Mutations in a minibinder against a bacterial BLUF domain

The binder covers an exposed strand edge of a bacterial BLUF domain-containing protein, together with helical surface on either side of it. It is a 69-residue minibinder that pairs a strand of its own with that edge. All structures here are modeled, and every effect on binding is a prediction drawn from them, not a measurement.

Target sequence: MFLVRLIYASTVGESFKPSDIESILYSARKNNKQQGITGMLCFNSRYFLQCLEGSRSAVNDCFSKIQTDTRHKSIMLLSYTEIAHRAFSSWEMGYVSEQAITKRSVLQFSTKDAFDPYSMLGDSALSLLADFRQLAE

Starting binder sequence: QLLFVVDINDPQGIAMARAAEEAYLEGLSADEIIERLRRKFPSPEGQAKIDRVADRLRRGEAVNLSAPR

The two are predicted to dock like this:
Amino acid sequence: MFLVRLIYASTVGESFKPSDIESILYSARKNNKQQGITGMLCFNSRYFLQCLEGSRSAVNDCFSKIQTDTRHKSIMLLSYTEIAHRAFSSWEMGYVSEQAITKRSVLQFSTKDAFDPYSMLGDSALSLLADFRQLAE
Amino acid sequence: QLLFVVDINDPQGIAMARAAEEAYLEGLSADEIIERLRRKFPSPEGQAKIDRVADRLRRGEAVNLSAPR
Repeated sequence: MFLVRLIYASTVGESFKPSDIESILYSARKNNKQQGITGMLCFNSRYFLQCLEGSRSAVNDCFSKIQTDTRHKSIMLLSYTEIAHRAFSSWEMGYVSEQAITKRSVLQFSTKDAFDPYSMLGDSALSLLADFRQLAE
Repeated sequence: QLLFVVDINDPQGIAMARAAEEAYLEGLSADEIIERLRRKFPSPEGQAKIDRVADRLRRGEAVNLSAPR
């Protein structure tokens, strides 16, 4: 069984309501737990940036359902890679600094125009999500 | 714009982030958002999450609503 990490960006439309976030994630959340999918979601009123980790089949099925949800659009796959271990396991909440992820100032994300996930390299998106995990500490 | 971060397996964190975004889009101040979250999520776990993010929310910084204690 292959463990993979998928990172994608998407855009919510003007008719999108914050309640739709739960609806999009509720179906995936229900299956994620049963299929061993972990990850993180970063969002604002316009953009999603989401990471999914799990088996190849589980992640592919989850992403297929996400792609068919009409409440967001312009889905762009930023990264899809085989991985040796998870970065975003809820039990471990692992520290990823040992994987050569460079620290960055997370305060820069408070600026009005800082967040544009479509322009991010996949490795940069992973680094950003890892930095966001550290905000909890 | 406020940036919210959640673990995809944390339904409480997702619900809190949704409520915070709704309040933000209504034009509420950070303190008003925090007060609404405290009313809507009265459990000890919810209050602990709010306590951890309140200062970042007031500063307009990214907040992680799935942070451990």

The starting design is the initial running best. Each trial mutates the running best and is compared with it, and mutations are carried forward only where stated.

Trial 1 introduces A17Q/L25N/P68T. In the binder's first helix, Ala17 rests on target Phe43 and Leu25 on target Pro18, while loop residue Pro68 grazes target Met93. Relative to the running best, predicted binding deteriorates sharply. The variant cannot be placed reliably on the target. Polar amides may suit these two nonpolar contacts poorly, though the three effects cannot be separated.

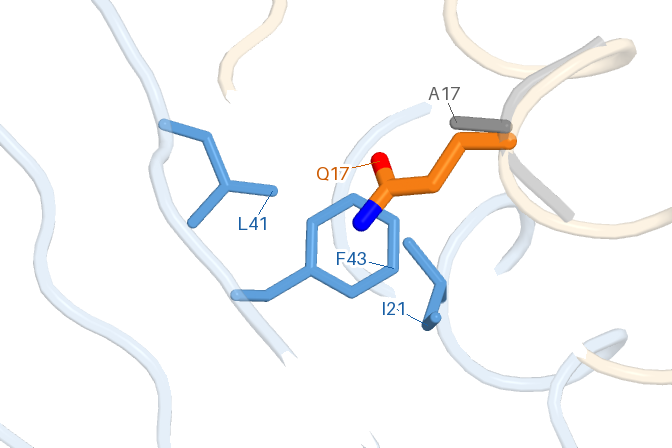
A17Q overlaid on the earlier pose, with the old side chain in gray, the new one in orange, and target Ile21, Leu41 and Phe43 in blue. Dashes in these pictures mark polar contacts in a single prediction; a bond that most other predictions lack is treated as absent in the text.

Trial 2 tests V5I/I8A/K40L. Strand residue Val5 contacts target Cys42 and Phe132. Loop residue Ile8 lies against target Thr38, Gly39 and Met40, with a backbone hydrogen bond to Gly39, and Lys40 in the second helix has no lasting contact. With these mutations, the complex is expected to form far less readily. No dependable pose emerges. Alanine removes most of the nonpolar bulk at position 8, which is one possible cause.

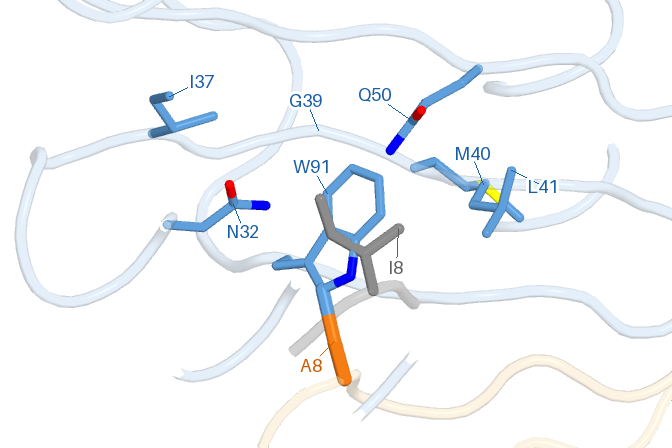
I8A with target Gly39, Met40, Leu41 and Gln50.

Trial 3 makes Q1L/F4V. Terminal Gln1 touches target Asn44 and hydrogen-bonds to target Ser45, while strand residue Phe4 meets target Phe43 through both backbone and side chain. In the prediction, this binder plausibly binds much worse. Its position is unresolved. Leucine cannot form a side-chain hydrogen bond, and valine offers Phe43 far less surface than a ring does.

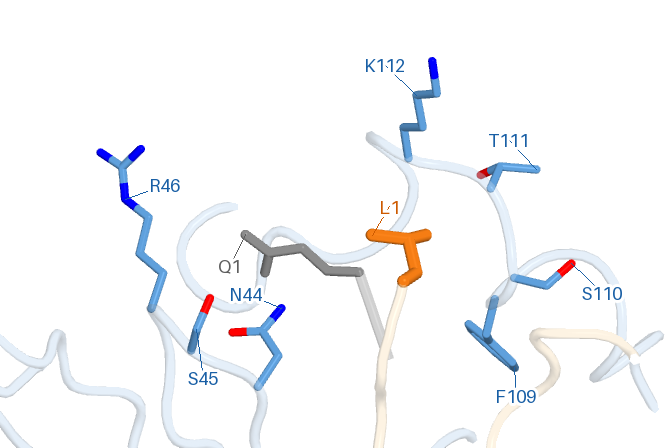
Q1L overlaid on the earlier pose, near target Asn44, Ser45 and Arg46.

Trial 4 pairs E22L/N64T. Glu22 in the first helix touches target Pro18, and loop residue Asn64 hydrogen-bonds to the backbone of target Phe132. The pair may render the binder far less potent at binding, according to the model. No binding mode is well supported. Threonine is shorter than asparagine and may fail to reach that backbone, although the leucine could also be responsible.

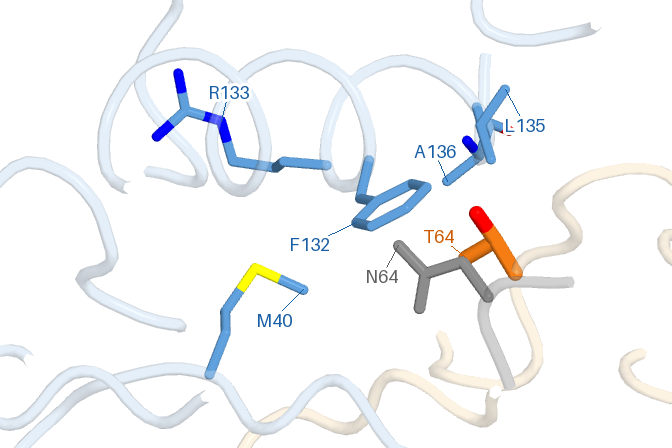
N64T overlaid on the earlier pose, near target Phe132, Arg133, Leu135 and Ala136.

Trial 5 examines Q1I/N9D. Gln1 contacts target Asn44 and Ser45, and loop residue Asn9 hydrogen-bonds to the backbone of target Ile37. The predicted verdict is a large loss. The model does not settle on a complex. Both mutations remove a side-chain hydrogen-bond donor, but neither is tested alone.

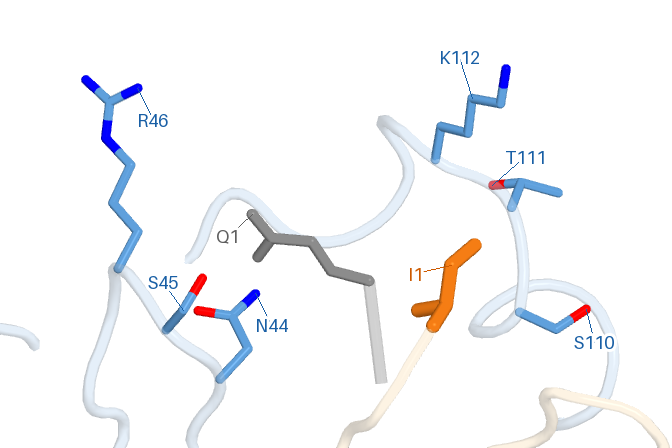
Q1I overlaid on the earlier pose, near target Asn44, Ser45 and Lys112.

Trial 6 applies L3I/F4M/I14S. Leu3, just before the strand, sits among target Cys42, Asn44, Phe109, Phe115 and Phe132. Phe4 lies on target Phe43, and Ile14 in the first helix meets target Glu22 and Leu25. Computed affinity falls steeply, and the pose is uncertain. Altered branching in an aromatic cluster, a lost ring and a small polar serine could each weaken nonpolar packing.

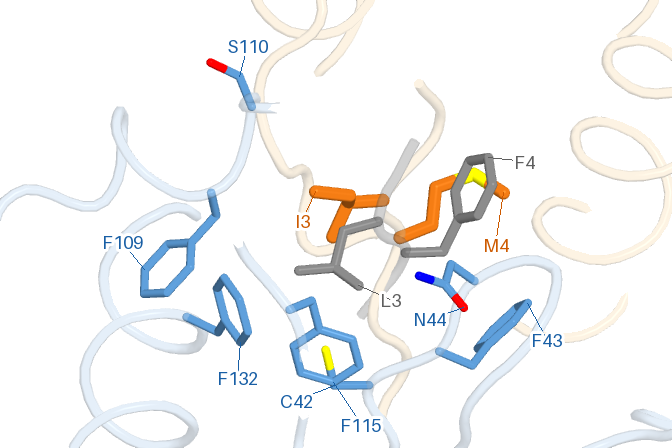
L3I and F4M overlaid on the earlier pose, near target Cys42, Phe43, Phe115 and Phe132.

Trial 7 introduces L2M/N9T/R18A. Leu2 skims target Phe43 and Asn44, and Asn9 bonds to the backbone of target Ile37. Arg18 in the first helix touches target Pro18 and Ser19 and forms a salt bridge with target Glu22. Predicted binding improves, and all three mutations are carried forward. Met2 remains peripheral, Thr9 rests against target Thr38, and Ala18 keeps only the Pro18 contact. Binder Asp7 and Arg56 gain contacts with target Met40 and Glu137, respectively, while binder Leu3 leaves target Asn44. The salt bridge and the Ile37 bond are evidently dispensable in this combination. Smaller or better-fitting side chains may let the surfaces settle together, but no single mutation can be credited.

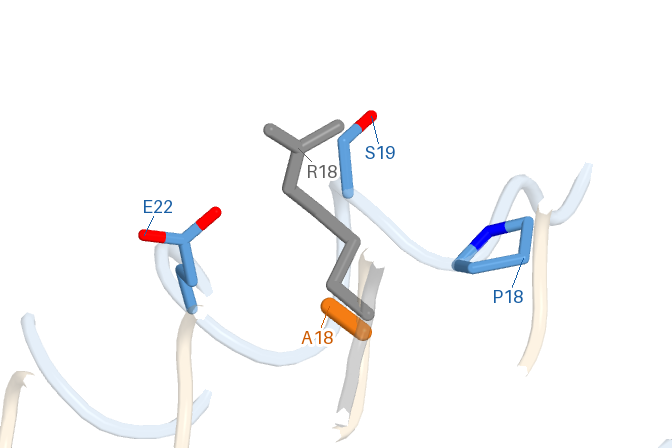
R18A with target Pro18, Ser19 and Glu22.

Trial 8 tests I8M/E21G/N64D. Ile8 now spans target Thr38 through Leu41, and its backbone bonds to target Arg29 and Gly39. Glu21 in the first helix touches target Pro18 and Phe43 and bonds to the backbone of target Ser45. Asn64 bonds to the backbone of target Phe132 and Arg133. The complex is predicted to form much less readily, and no credible pose is found. Glycine removes a side chain and may loosen the helix, aspartate cannot donate to backbone carbonyls, and methionine changes the shape at position 8.

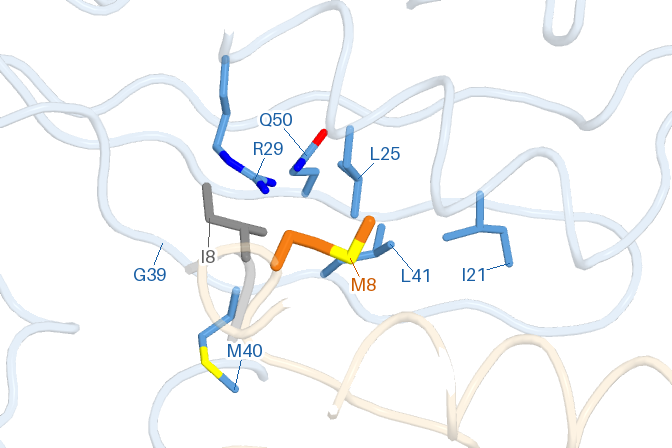
I8M overlaid on the earlier pose, near target Leu25, Arg29, Gly39 and Leu41.

Trial 9 makes F4M/I8Y. Phe4 and Ile8 lie at opposite ends of the paired segment, on target Phe43 and around target Gly39. With both mutations in place, the binder is expected to bind far worse. Its placement is unreliable. Tyrosine may be too bulky for the space isoleucine fills, while methionine gives up ring-to-ring contact.

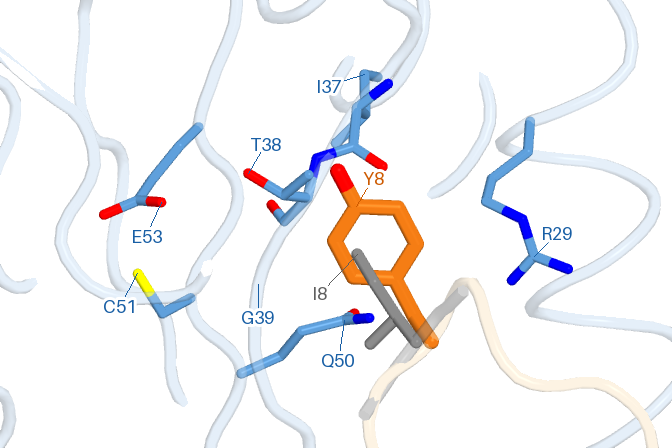
I8Y overlaid on the earlier pose, near target Arg29, Thr38, Gly39 and Gln50.

Trial 10 combines I8E/R56A/R69H. Ile8 sits on the target's strand edge, Arg56 in the third helix touches target Leu135 and Glu137, and terminal Arg69 has no persistent partner. The model suggests these mutations render the binder much less potent at binding. No clear pose results. Partly burying a charge at position 8 would be costly, and alanine would lack the reach of Arg56.

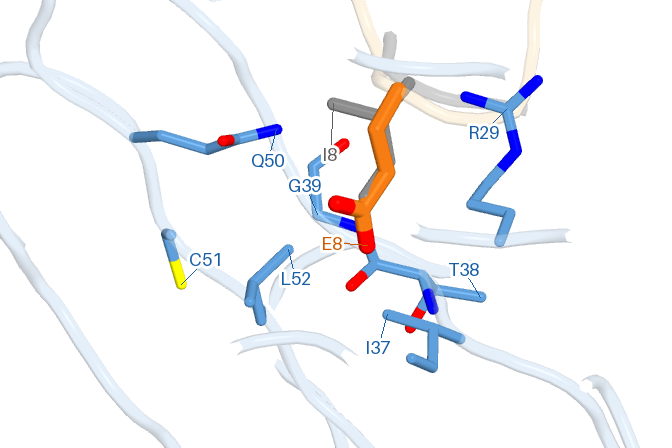
I8E overlaid on the earlier pose, near target Arg29, Thr38, Gly39 and Leu52.

Trial 11 examines Q1S/F4L/E21Y. Gln1 now only brushes target Asp113, Phe4 lies on target Phe43, and Glu21 contacts target Pro18, Phe43 and Ser45. The computed verdict is a loss. Ser1 hydrogen-bonds to target Asn44, and Leu4 keeps both the backbone pairing and the Phe43 contact. Tyr21 additionally reaches target Phe16 and Ile21 but forfeits the hydrogen bond to Ser45. Binder Ala18 shifts from target Pro18 to target Glu22, binder Ile8 loses its bond to target Arg29, and binder Arg56 leaves target Glu137. The wider reach of tyrosine may not repay the lost Ser45 bond and the smaller side chain at position 4.

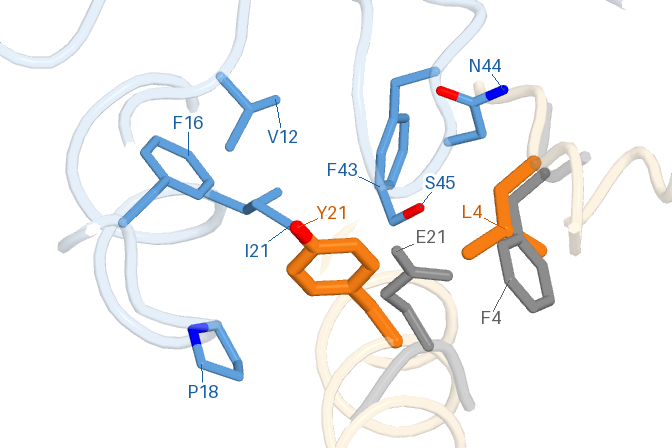
E21Y and F4L with target Phe16, Pro18, Ile21, Phe43 and Ser45.

Trial 12 applies M2L/A18R/R56A, of which the first two restore starting residues. Met2 is marginal to target Phe43 and Asn44, Ala18 touches target Pro18, and Arg56 meets target Leu135 and Glu137. Predicted affinity falls greatly, and the binder has no well-defined position. Because the starting design docks with Leu2 and Arg18, suspicion falls on R56A, although the reversions may contribute.

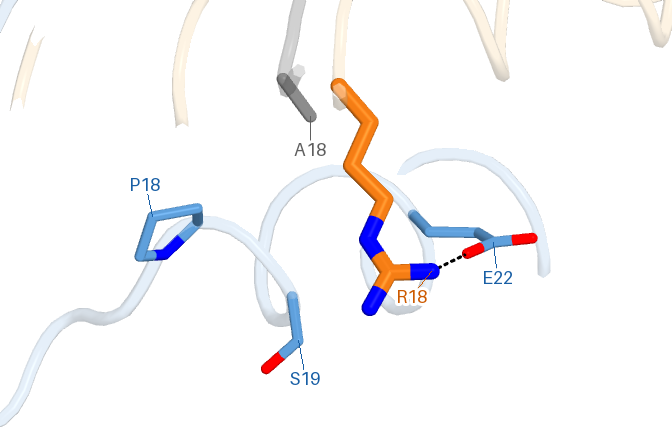
A18R with target Pro18, Ser19 and Glu22.

Trial 13 introduces A62D/N64S in the binder's final loop. Ala62 rests on target Phe132, and Asn64 bonds to the backbone of that residue and of target Arg133. Modeled binding deteriorates. Asp62 makes no stable contact, Ser64 just grazes target Ala136, and the pose shifts. Binder Leu3, Val5 and Val6 gain contacts along the target strand, but binder Asp7 and Arg56 lose their contacts with target Met40, Leu135 and Glu137. A carboxylate probably suits the aromatic surface poorly, and serine may be too short to replace the amide's bonds.

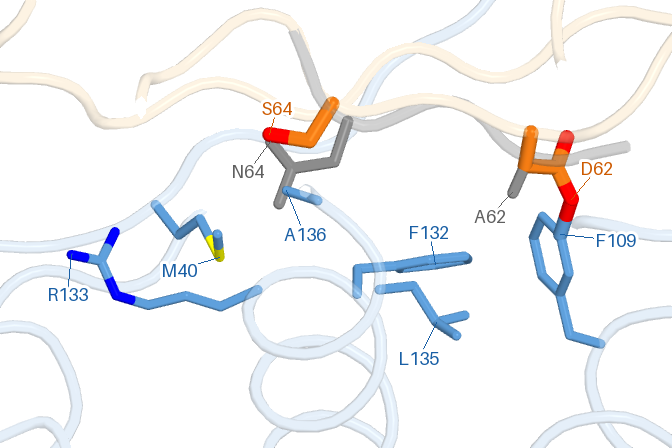
N64S and A62D with target Phe132, Arg133, Leu135 and Ala136.

Trial 14 tests F4W/Q12R. Phe4 pairs with and lies against target Phe43, whereas Gln12 in the first helix has no regular target contact. The complex is expected to form more readily, and both mutations are carried forward. Trp4 preserves both interactions with Phe43, and Arg12 also lacks a steady partner. Binder Gln1 gains a hydrogen bond to target Asn44, while the bond from binder Ile8 to target Arg29 and the contact of binder Ala18 with target Pro18 disappear. The larger ring may cover Phe43 better, consistent with the poorer results of variants carrying valine, methionine or leucine here. An indirect contribution from Arg12 remains possible.

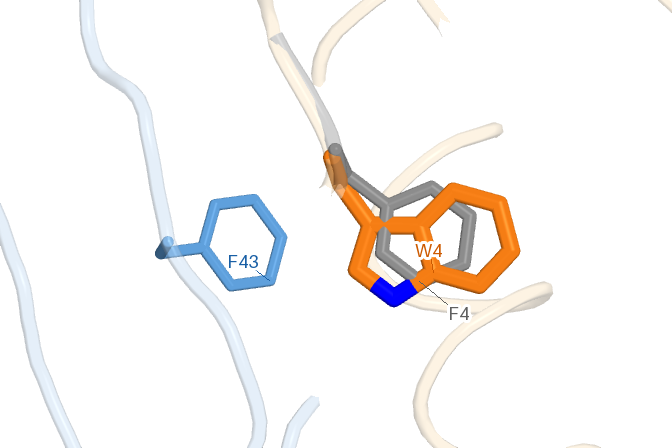
F4W with target Phe43.

Trial 15 makes I14V/K49R. Ile14 touches target Glu22 and Leu25, and Lys49 in the third helix does not consistently reach the target. With these in place, the binder is predicted to bind better, and both are carried forward. Val14 keeps its partners and adds target Ile21, while Arg49 makes no steady contact. Binder Ile8 gains target Leu25 and recovers its bond to target Arg29. Binder Arg52 reaches target Ala136, and binder Asp7 leaves target Met40. Removing one methyl group may allow closer seating without sacrificing nonpolar character, though valine is not tested alone.

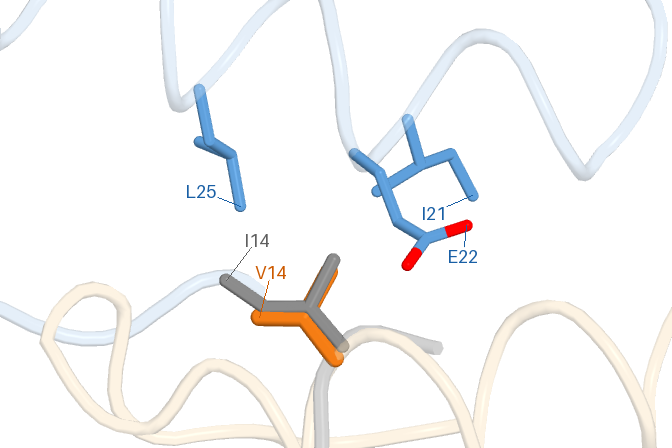
I14V with target Ile21, Glu22 and Leu25.

Trial 16 combines I8M/R52K/R69S. Ile8 contacts target Leu25, Arg29 and Thr38 through Leu41. Arg52 in the third helix touches target Ala136. Arg69 now lies on target Met93 and forms a salt bridge with target Glu137, near the like charge of target Arg133. These mutations may render the binder far less potent at binding, as computed. Met8 keeps target Gly39 and Met40 but reaches toward target Gln50 and Leu52, abandoning Leu25, Arg29, Thr38 and Leu41. Lys52 bonds to the Ala136 backbone, Ser69 scarcely reaches Glu137, and binder Val5 gains target Met40. The unbranched methionine appears to fill the site differently, and the lost salt bridge may add to the cost.

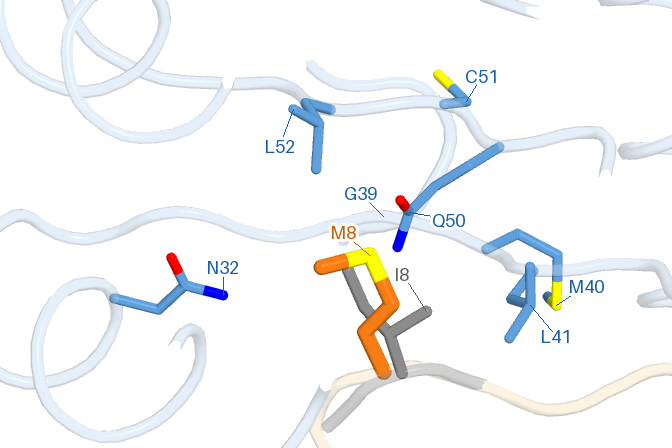
I8M with target Gly39, Met40, Gln50 and Leu52.

Trial 17 examines W4F/I8A/R56A. Trp4 covers target Phe43, Ile8 bridges the target's strand edge and its helical Leu25, and Arg56 touches target Leu135. The predicted verdict is a heavy loss, with no trustworthy pose. Three separate contact points shrink at once. Phenylalanine supports docking in earlier designs, so the two alanines are the likelier causes.

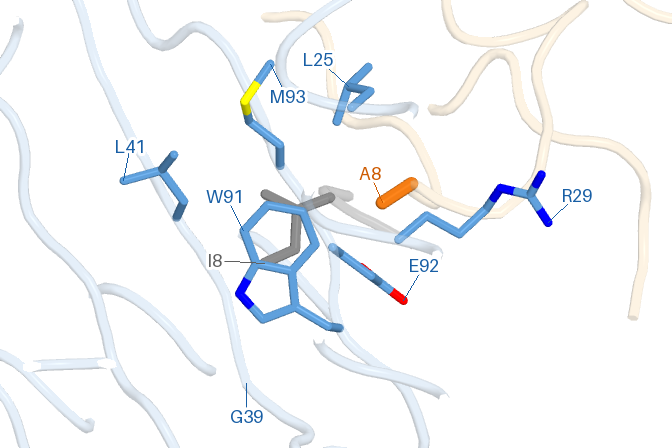
I8A with target Leu25, Arg29, Gly39 and Leu41.

Trial 18 applies A17M/E21D. Ala17 faces target Phe43, and Glu21, one helical turn along, touches target Pro18 and Phe43 and bonds to the backbone of target Ser45. Expected affinity falls sharply, and the docking is indeterminate. Methionine, like glutamine before it, may overfill the space at position 17, while aspartate may fall short of Ser45.

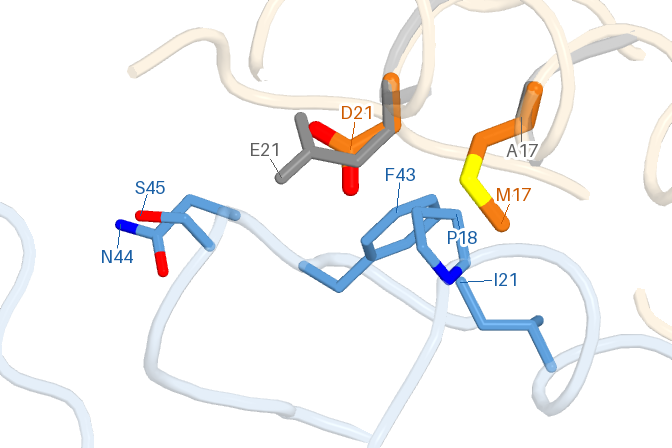
E21D and A17M overlaid on the earlier pose, near target Pro18, Phe43 and Ser45.

Trial 19 introduces I8A/V14I. Ile8 lies across target Thr38 through Leu41 and reaches target Leu25 and Arg29, while Val14 contacts target Ile21, Glu22 and Leu25. Predicted binding deteriorates greatly. Ala8 retains only its contact and backbone bond with Gly39. Ile14 touches target Leu25 and Arg29 instead of Ile21 and Glu22, and binder Val5 gains target Met40. Since earlier running bests accommodate Ile14, the lost packing at position 8 is probably the larger cost, and backbone pairing alone seems unable to compensate.

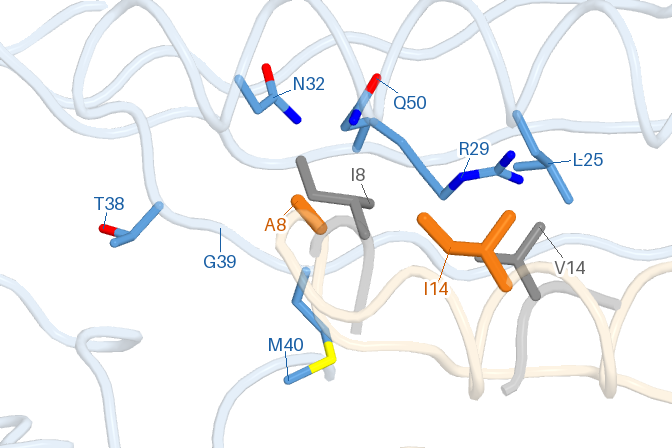
I8A and V14I with target Leu25, Arg29, Thr38, Gly39 and Met40.

The best design overall comes from trial 15 and carries L2M/F4W/N9T/Q12R/I14V/R18A/K49R. It is predicted to bind far better than the starting design, with a confidently modeled interface.

Final binder sequence: QMLWVVDITDPRGVAMAAAAEEAYLEGLSADEIIERLRRKFPSPEGQARIDRVADRLRRGEAVNLSAPR

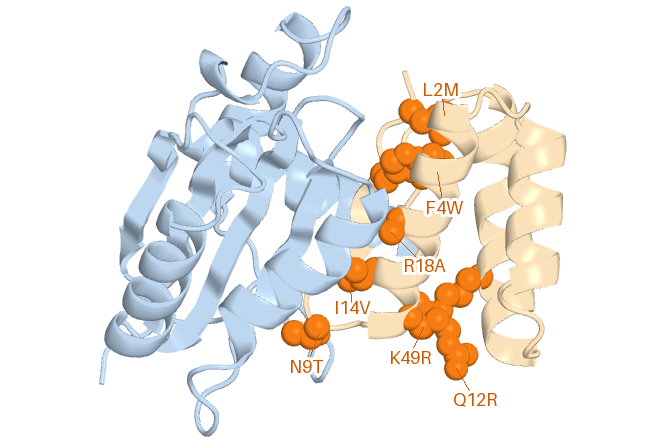
The final complex, with the target in pale blue, the binder in pale orange, and side chains that differ from the start as orange spheres.

Every trial changes several residues, so preferences at single positions remain inferences. The predictions favor a binder whose backbone pairs with target Phe43, Leu41 and Gly39 through positions 4, 6 and 8. They favor a large aromatic residue at position 4 against Phe43, and retain binder Leu3 and Val5 against target Cys42 and Phe132. Isoleucine is preferred at position 8, where every variant with a smaller, unbranched, aromatic or charged replacement fares far worse.

On the binder's first helix, the predictions favor compact nonpolar residues: Val14 against target Ile21 and Leu25, Ala17 against target Phe43, and Ala18 against target Pro18. Binder Glu21 has the length to bond to the backbone of target Ser45, and binder Thr9 suits target Thr38. At the target's C-terminal helix, the favored arrangement places binder Ala62 on Phe132, binder Asn64 within bonding reach of its backbone, and binder Arg56 on Leu135. The predictions disfavor variants that add bulk at position 17, put acidic residues at positions 8, 62 or 64, or shorten the side chains at positions 21, 56 and 64.